Side-chain replacements in a minibinder against a DOT1 domain protein

The site posed a mixed chemical problem: a binder had to cover leucine, valine and phenylalanine side chains on both helices and strands while accommodating the arginines and acidic residues around them. The target was a DOT1 domain-containing protein from Myxococcota, possibly a single domain of it, and the binder was a helical miniprotein of 79 residues.

Target sequence: MQASDVFVDVGSGVGRAAALVHLLTGASAIGIEIQPALVHASRDLATRLNALRFSPVQGDAAVLTGSITMGSVFFLYCPFSGERLEKVLDGLESIARTRPIRVCCVDLPLPPRPWLTCAEPPSGNLTVYRSTLLDTGC

Starting binder: MKDIESMKEFVKKIKKVATNPELKKLAEEMLEVLEEIENDDDYDKKEESLFRILLRMLVILRPNPEEFKKIIEAYEKNQ

The two are predicted to dock like this:
């Protein structure tokens, strides 16, 4: 955990996880949340804490996640499944082609992707993946 | 880069105000790793340990808004 990391909470709700990561580590934190009321609450929290690098963003994670190209750690504590999860993973793949990322999943089994590896055993309901650079033609 | 001393100060506040015993234990574990970083050296291994402890704290805190509230209030009282 480093201050240079960018933590992205995918489905951030009122922003508790992103806020704590920012306060504890100094990392920039971004929360993606589709519901306007939750985004408003998250911005109120950011103001209350004077948290300059905690940024709630309103939008659909299936559309927006691939646009967070500065993200280095992605936190998926969410009920995404099916097509929406596939779109989120497609967005993450595009980022992973330009920089190494970590994908942290809580109660969310991911479909196999060649660009994701699980370097260590899951810890309870938490699984951490790392992106990989695959070069099978060189 | 976050100052190790600042991280330790905040984690000590978390340990003090937490009522969830698992959260208290994670705060203790994080303090131990932070002390090892100050005294010793293999930052790459220690960074991964810190990261996983933090993630486990987030898992506990996500369904527990009252624990989060205590942490935030403790942070604010020392501003």
């Amino acid at each position: 955990m480093q201050a240079s990391d960018v933590f992205v909470d995918v489905g951030s709700g009122v922003g508790r996880a992103a806020a704590l990561v920012h306060l504890l580590t100094g990392a920039s934190a971004i929360g993606i949340e589709i519901q306007p009321a939750l985004v408003h609450a998250s911005r109120d929290l950011a103001t209350r804490l004077n948290a300059l690098r905690f940024s709630p963003v309103q939008g659909d994670a299936a559309v927006l996640t691939g646009s967070i190209t500065m993200g280095s750690v992605f936190f998926l504590y969410c009920p995404f499944s099916g097509e929406r999860l596939e779109k989120v993973l497609d967005g993450l793949e595009s980022i992973a082609r330009t920089r190494p990322i970590r994908v942290c999943c809580v109660d969310l089994p991911l479909p196999p992707r060649p660009w994701l590896t699980c370097a260590e055993p899951p810890s309870g309901n938490l699984t951490v993946y790392r992106s990989t650079l695959l070069d099978t033609g060189c | 880069m976050k100052d190790i001393e600042s991280m330790k100060e905040f984690v000590k506040k978390i340990k003090k105000v937490a009522t969830n015993p698992e959260l208290k234990k994670l705060a203790e574990e994080m303090l131990e790793v932070l002390e090892e970083i100050e005294n010793d050296d293999d930052y790459d291994k220690k960074e991964e340990s810190l990261f996983r402890i933090l993630l486990r704290m987030l898992v506990i805190l996500r369904p527990n808004p009252e624990e989060f509230k205590k942490i935030i209030e403790a942070y604010e009282k020392n501003q």

All structures and binding effects were computed, and would need testing in the laboratory. Each design was built from and compared with the baseline, the best sequence up to that point. Replacements were always in the binder.

1. Changing methionine 1 to alanine and isoleucine 14 to threonine left predicted binding about the same. Position 1, in a loop, only grazed target Ala3 with either side chain, and helix 1 lost just a faint contact with target Leu20. The starting binder remained the baseline.

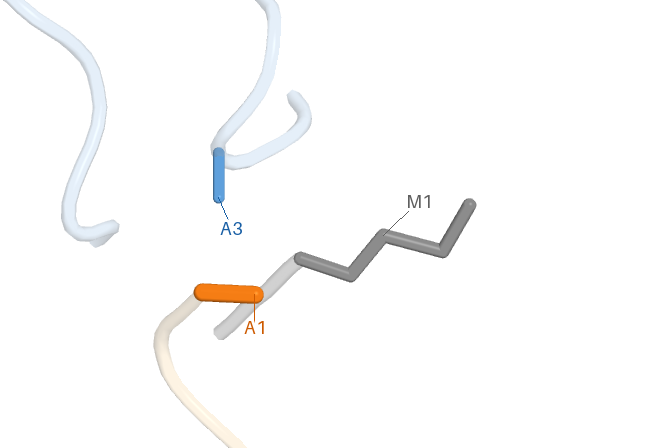
Methionine 1 to alanine near target Ala3, with the old side chain gray, the new one orange and target residues blue. Only one of the repeated predictions is pictured each time, with dashes for its possible hydrogen bonds; the discussion ignores those that don't recur across predictions.

2. With leucine 55 to phenylalanine and phenylalanine 68 to lysine, the modelled interaction got much weaker. In helix 3, the new ring kept the leucine's contacts with target Phe75, Cys104 and Leu126 and added others. In helix 4, the lysine stayed against target Arg16 but lost Leu45. Placing a positive charge beside arginine may have contributed, although neither replacement was isolated.

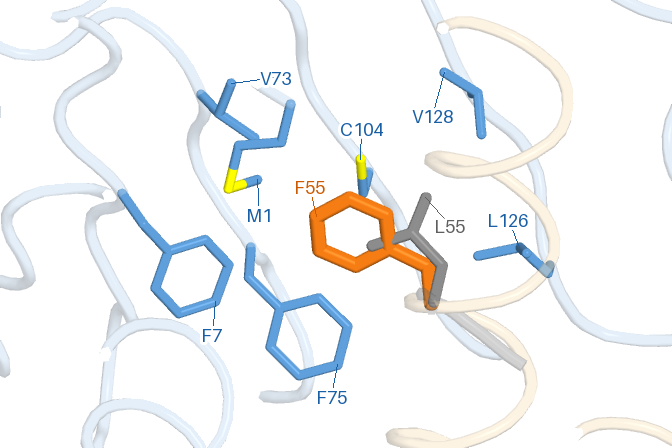
Leucine 55 to phenylalanine among target Phe7, Val73, Phe75, Cys104 and Leu126.

3. The design combining phenylalanine 51 to proline with phenylalanine 68 to asparagine was predicted to bind worse. Pro51 traded target Val73, Arg102 and Cys104 for Met1, and Asn68 lost target Leu45. Both removed aromatic surface, and proline may also have strained helix 3.

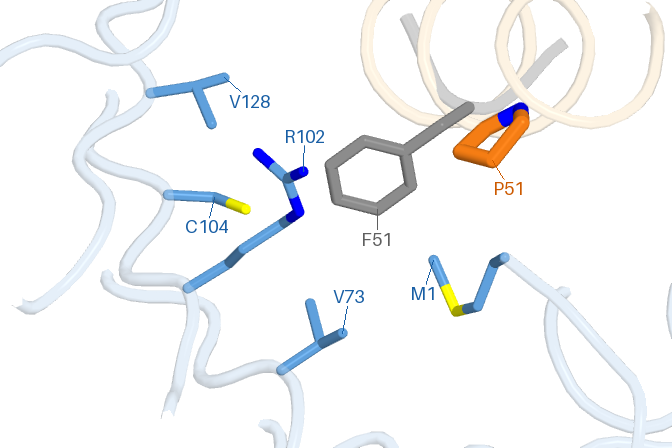
Phenylalanine 51 to proline near target Met1, Val73, Arg102 and Cys104.

4. Lysine 2 to asparagine together with valine 59 to isoleucine was predicted to improve binding. The loop residue lost its hydrogen bond to the backbone of target Leu23. In helix 3, Ile59 reached target Tyr77 and Leu126 in addition to Val106, so fuller nonpolar packing was a plausible, though unisolated, cause. Both replacements entered the baseline.

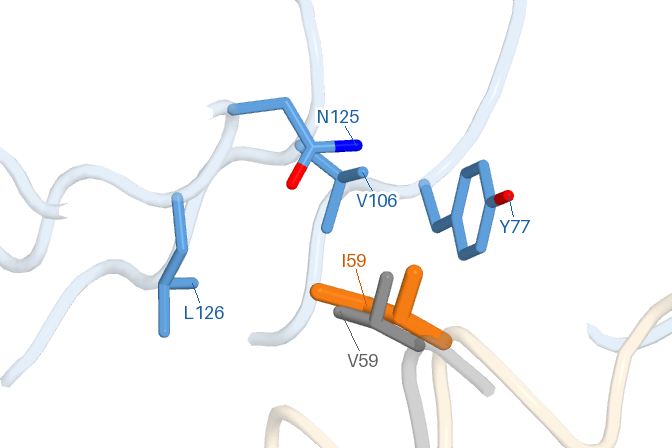
Valine 59 to isoleucine beside target Tyr77, Val106 and Leu126.

5. Predicted binding was much weaker after phenylalanine 10 to alanine and leucine 54 to phenylalanine. Phe10 in helix 1 had covered target Leu20, Leu23 and Leu24, whereas alanine reached only Leu24. The new ring in helix 3 lay against target Leu20, Val21 and Leu24, but binder Leu58 lost Val21. Either lost coverage or crowding could have been responsible.

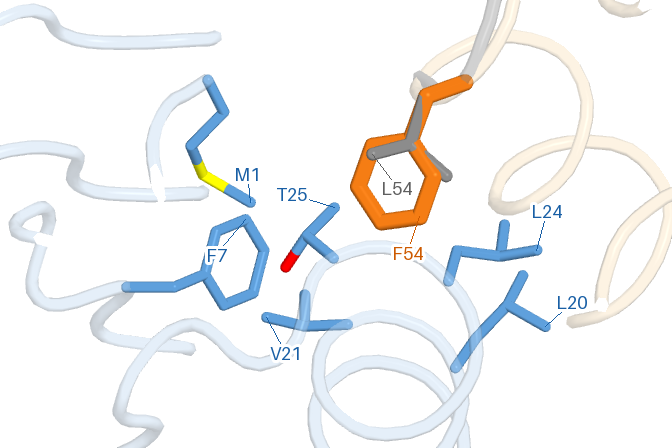
Leucine 54 to phenylalanine beside target Leu20, Val21 and Leu24.

6. Leucine 55 to arginine alone was predicted to impair binding. The arginine left target Phe75 and Cys104 and formed a salt bridge with Asp107, and the binder shifted on the target. The new ion pair apparently did not compensate for vacating a nonpolar patch.

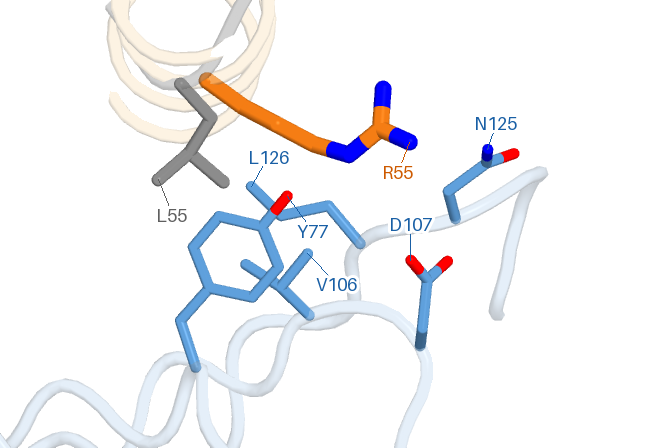
Leucine 55 to arginine near target Val106, Asp107 and Leu126, with the old binder laid onto the new pose.

7. Aspartate 3 to serine with leucine 61 to arginine ranked far lower. Loop position 3 had no lasting target contact in either form. Leu61 in helix 3 had brushed target Leu20, while arginine instead lay against Tyr77 and hydrogen-bonded to its backbone. Binder Phe10 and Arg62 lost packing on target Leu20 and Tyr77, respectively, suggesting that the long charged side chain disturbed the interface.

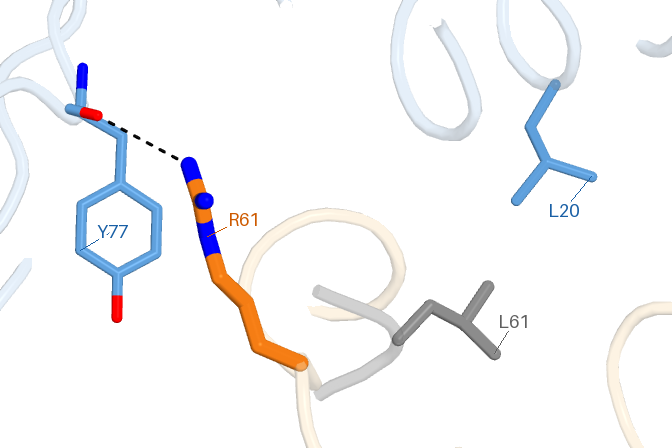
Leucine 61 to arginine with target Leu20 and Tyr77.

8. Arginine 52 to lysine and glutamate 73 to isoleucine made no appreciable difference to predicted binding. In helix 3, the lysine exchanged packing on target Glu120 and Val128 for a salt bridge with Glu120, preserving a positive charge beside that acid. Position 73 in helix 4 remained only marginally in contact with target Arg48. Neither replacement was kept.

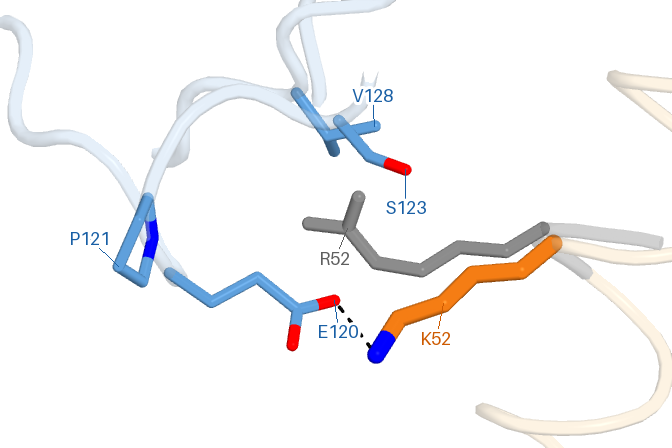
Arginine 52 to lysine near target Glu120 and Val128.

9. The design with glutamate 48 to glutamine and arginine 62 to isoleucine, both in helix 3, ranked level with the baseline and was set aside. Gln48 replaced salt bridges to target Arg102 and Arg130 with a hydrogen bond to Arg130. Ile62 lost a hydrogen bond to the target Tyr77 backbone but added packing on Ala17 and Phe75. The losses may have been minor or offset.

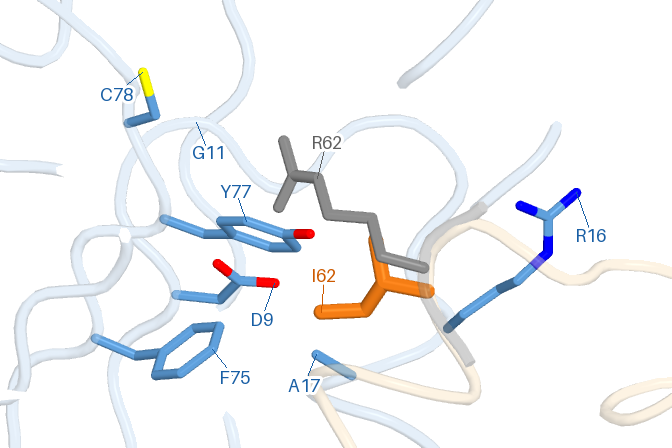
Arginine 62 to isoleucine among target Arg16, Ala17, Phe75 and Tyr77.

10. Arginine 62 to glutamate left the modelled interaction essentially unchanged, and the baseline stood. Despite the reversed charge, the residue still rested on target Tyr77 and hydrogen-bonded to Arg16 through its own backbone. Neither contact required a positive side chain, which probably explained the tolerance.

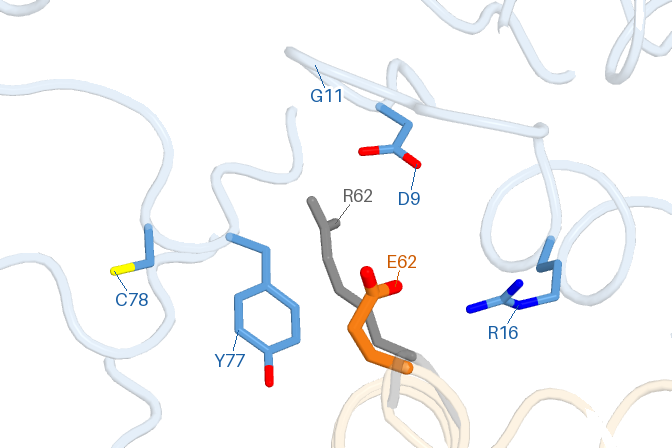
Arginine 62 to glutamate near target Asp9, Arg16 and Tyr77.

11. After leucine 58 to phenylalanine and phenylalanine 68 to tyrosine, predicted binding was weaker. Leu58 in helix 3 had nestled among target Phe7, Ala17, Leu20, Val21 and Phe75. The ring lost Phe7, Leu20 and Val21 and moved toward Arg16 and Tyr77, perhaps because it was too bulky. Tyr68 gained a hydrogen bond to the target Arg16 backbone but lost Leu45.

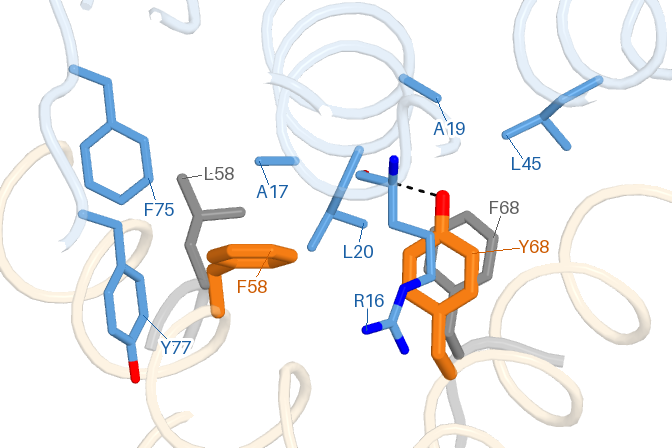
Leucine 58 to phenylalanine and phenylalanine 68 to tyrosine with target Arg16, Ala17, Leu20, Leu45, Phe75 and Tyr77.

12. Glutamate 47 to asparagine with isoleucine 59 to arginine was predicted to bind worse. In helix 3, Asn47 no longer placed a like charge near target Asp5, but gave up the salt bridge to Arg102. Arg59 kept target Val106 but lost packing on Tyr77 and Leu126, despite a backbone hydrogen bond to Tyr77. Either replacement could have carried the cost.

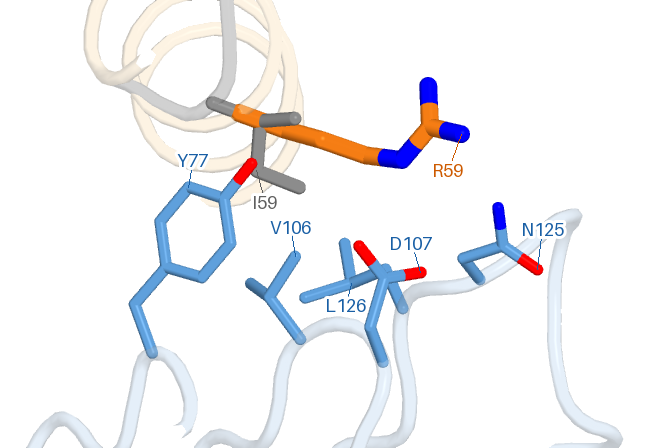
Isoleucine 59 to arginine near target Tyr77, Val106, Asn125 and Leu126.

13. The modelled interaction got much weaker with phenylalanine 51 to tyrosine and leucine 54 to alanine. Tyr51 retained target Met1, Val73 and Cys104 but lost Arg102, as did the salt bridge from binder Glu47. Ala54 packed on target Leu24, which the leucine had only grazed. These modest contact changes did not clearly explain so large a drop.

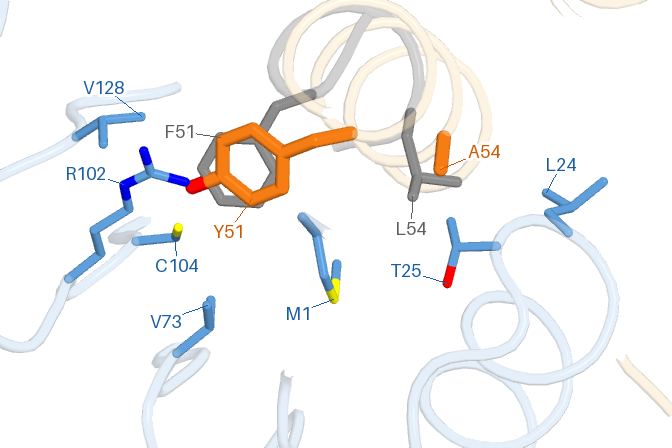
Phenylalanine 51 to tyrosine and leucine 54 to alanine with target Met1, Leu24, Val73, Arg102 and Cys104.

14. Tyrosine 43 to phenylalanine had little effect on predicted binding and was not retained. This helix 3 ring still packed on target Gln2, while its hydrogen bond to the target Met1 backbone disappeared. The hydroxyl therefore seemed dispensable.

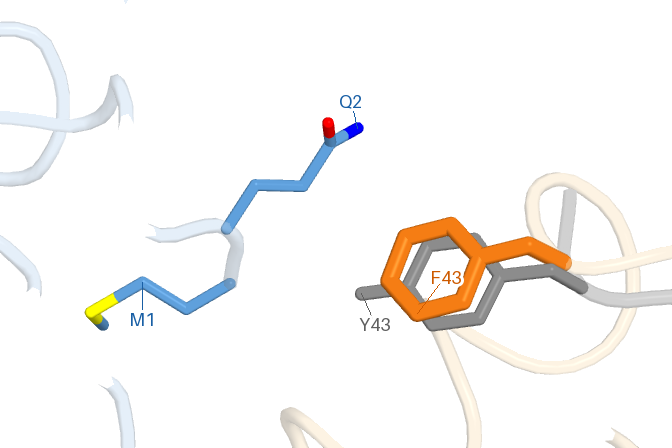
Tyrosine 43 to phenylalanine beside target Met1 and Gln2.

15. With leucine 61 to valine, predicted binding was stronger. The valine packed against target Leu20, which the longer leucine had only brushed, suggesting that a compact side chain fitted better. Binder Asn2 also gained hydrogen bonds to the backbone of target Leu23 and Leu24, but these had appeared without benefit in designs 8 and 9. Val61 joined the baseline.

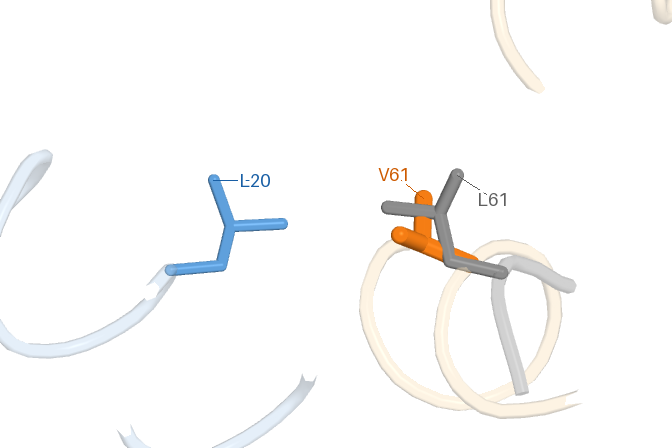
Leucine 61 to valine beside target Leu20.

16. Combining tyrosine 43 to phenylalanine with phenylalanine 51 to leucine gave a similar rank, so the baseline was unchanged. Position 43 again lost its hydrogen bond. Leu51 kept target Met1 and Arg102 but not Val73 or Cys104, while binder Leu54 gained target Met1. An aromatic ring at position 51 thus appeared unnecessary in this setting.

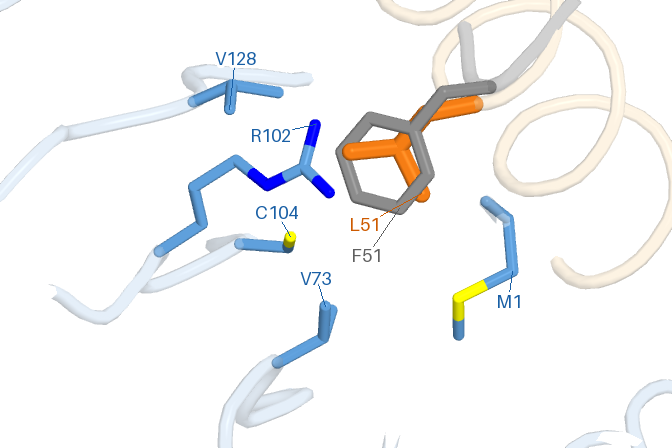
Phenylalanine 51 to leucine near target Met1, Val73, Arg102 and Cys104.

17. Phenylalanine 68 to valine by itself was predicted to impair binding severely. The ring had spanned target Arg16, Ala19 and Leu45, whereas valine touched only Arg16, and binder residues 59, 62 and 65 also lost contacts. Nonpolar character was apparently insufficient without the reach of the ring.

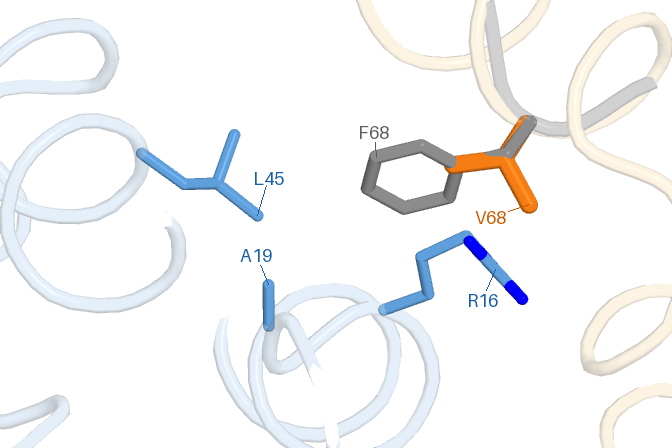
Phenylalanine 68 to valine with target Arg16, Ala19 and Leu45.

18. Arginine 62 to glutamate, now alongside Val61, left predicted binding much as it was and was not adopted. The glutamate lost a hydrogen bond to the target Gly11 backbone, gained one to that of Ala17, and approached the like charge of Asp9. Its backbone bond to target Arg16 and its packing on Tyr77 persisted, again suggesting that charge mattered little here.

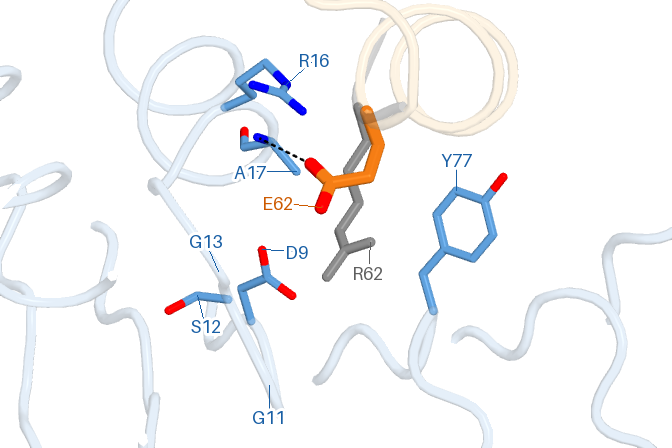
Arginine 62 to glutamate among target Asp9, Gly11, Arg16, Ala17 and Tyr77.

19. The design with leucine 58 to glutamine and phenylalanine 68 to arginine was predicted to bind much worse. Gln58 lost target Leu20 and put a polar amide among nonpolar side chains, where shedding water was probably costly. Arg68 abandoned target Arg16, Ala19 and Leu45 for Leu38. The separate effects could not be distinguished.

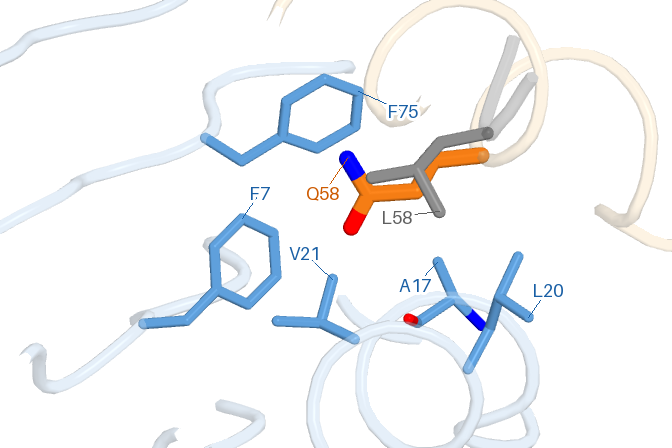
Leucine 58 to glutamine among target Phe7, Ala17, Leu20, Val21 and Phe75.

Design 15 was the best overall, carrying lysine 2 to asparagine, valine 59 to isoleucine and leucine 61 to valine. It was predicted to bind better than the starting binder, and its interface was modelled with confidence.

Final binder: MNDIESMKEFVKKIKKVATNPELKKLAEEMLEVLEEIENDDDYDKKEESLFRILLRMLIIVRPNPEEFKKIIEAYEKNQ

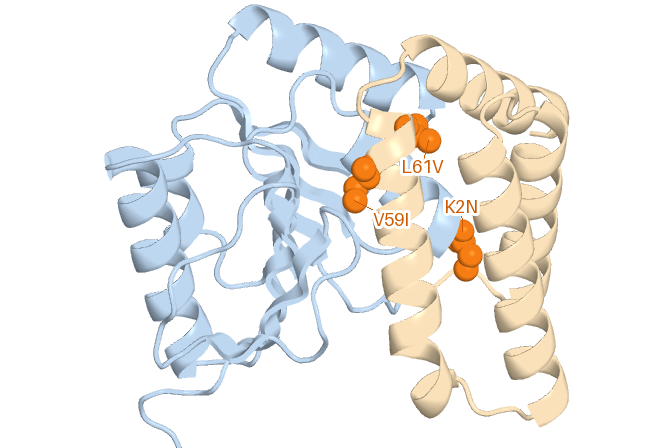
The final complex, with the target pale blue, the binder pale orange and side chains differing from the start as orange spheres.

The predictions favored nonpolar side chains of well-matched size. Single replacements supported binder Phe68 reaching target Ala19 and Leu45, Leu55 against target Phe75, Cys104 and Leu126, and a compact Val61 against target Leu20. Every design that altered Phe68 lost the Leu45 contact and ranked lower. Paired replacements gave less direct support for Phe10 over the target's helical leucines, Leu58 between its helix and strands, Ile59 beside target Val106 and Leu126, and retaining Leu54. Position 51 accepted phenylalanine or leucine.

Polar contacts were more negotiable: binder position 43 tolerated loss of its hydroxyl, 48 a neutral amide, 52 lysine, and 62 isoleucine or glutamate. The models argued against shrinking Phe68 and against charged or polar side chains at binder positions 55, 58, 59, 61 and 68, even where these offered a new hydrogen bond or salt bridge.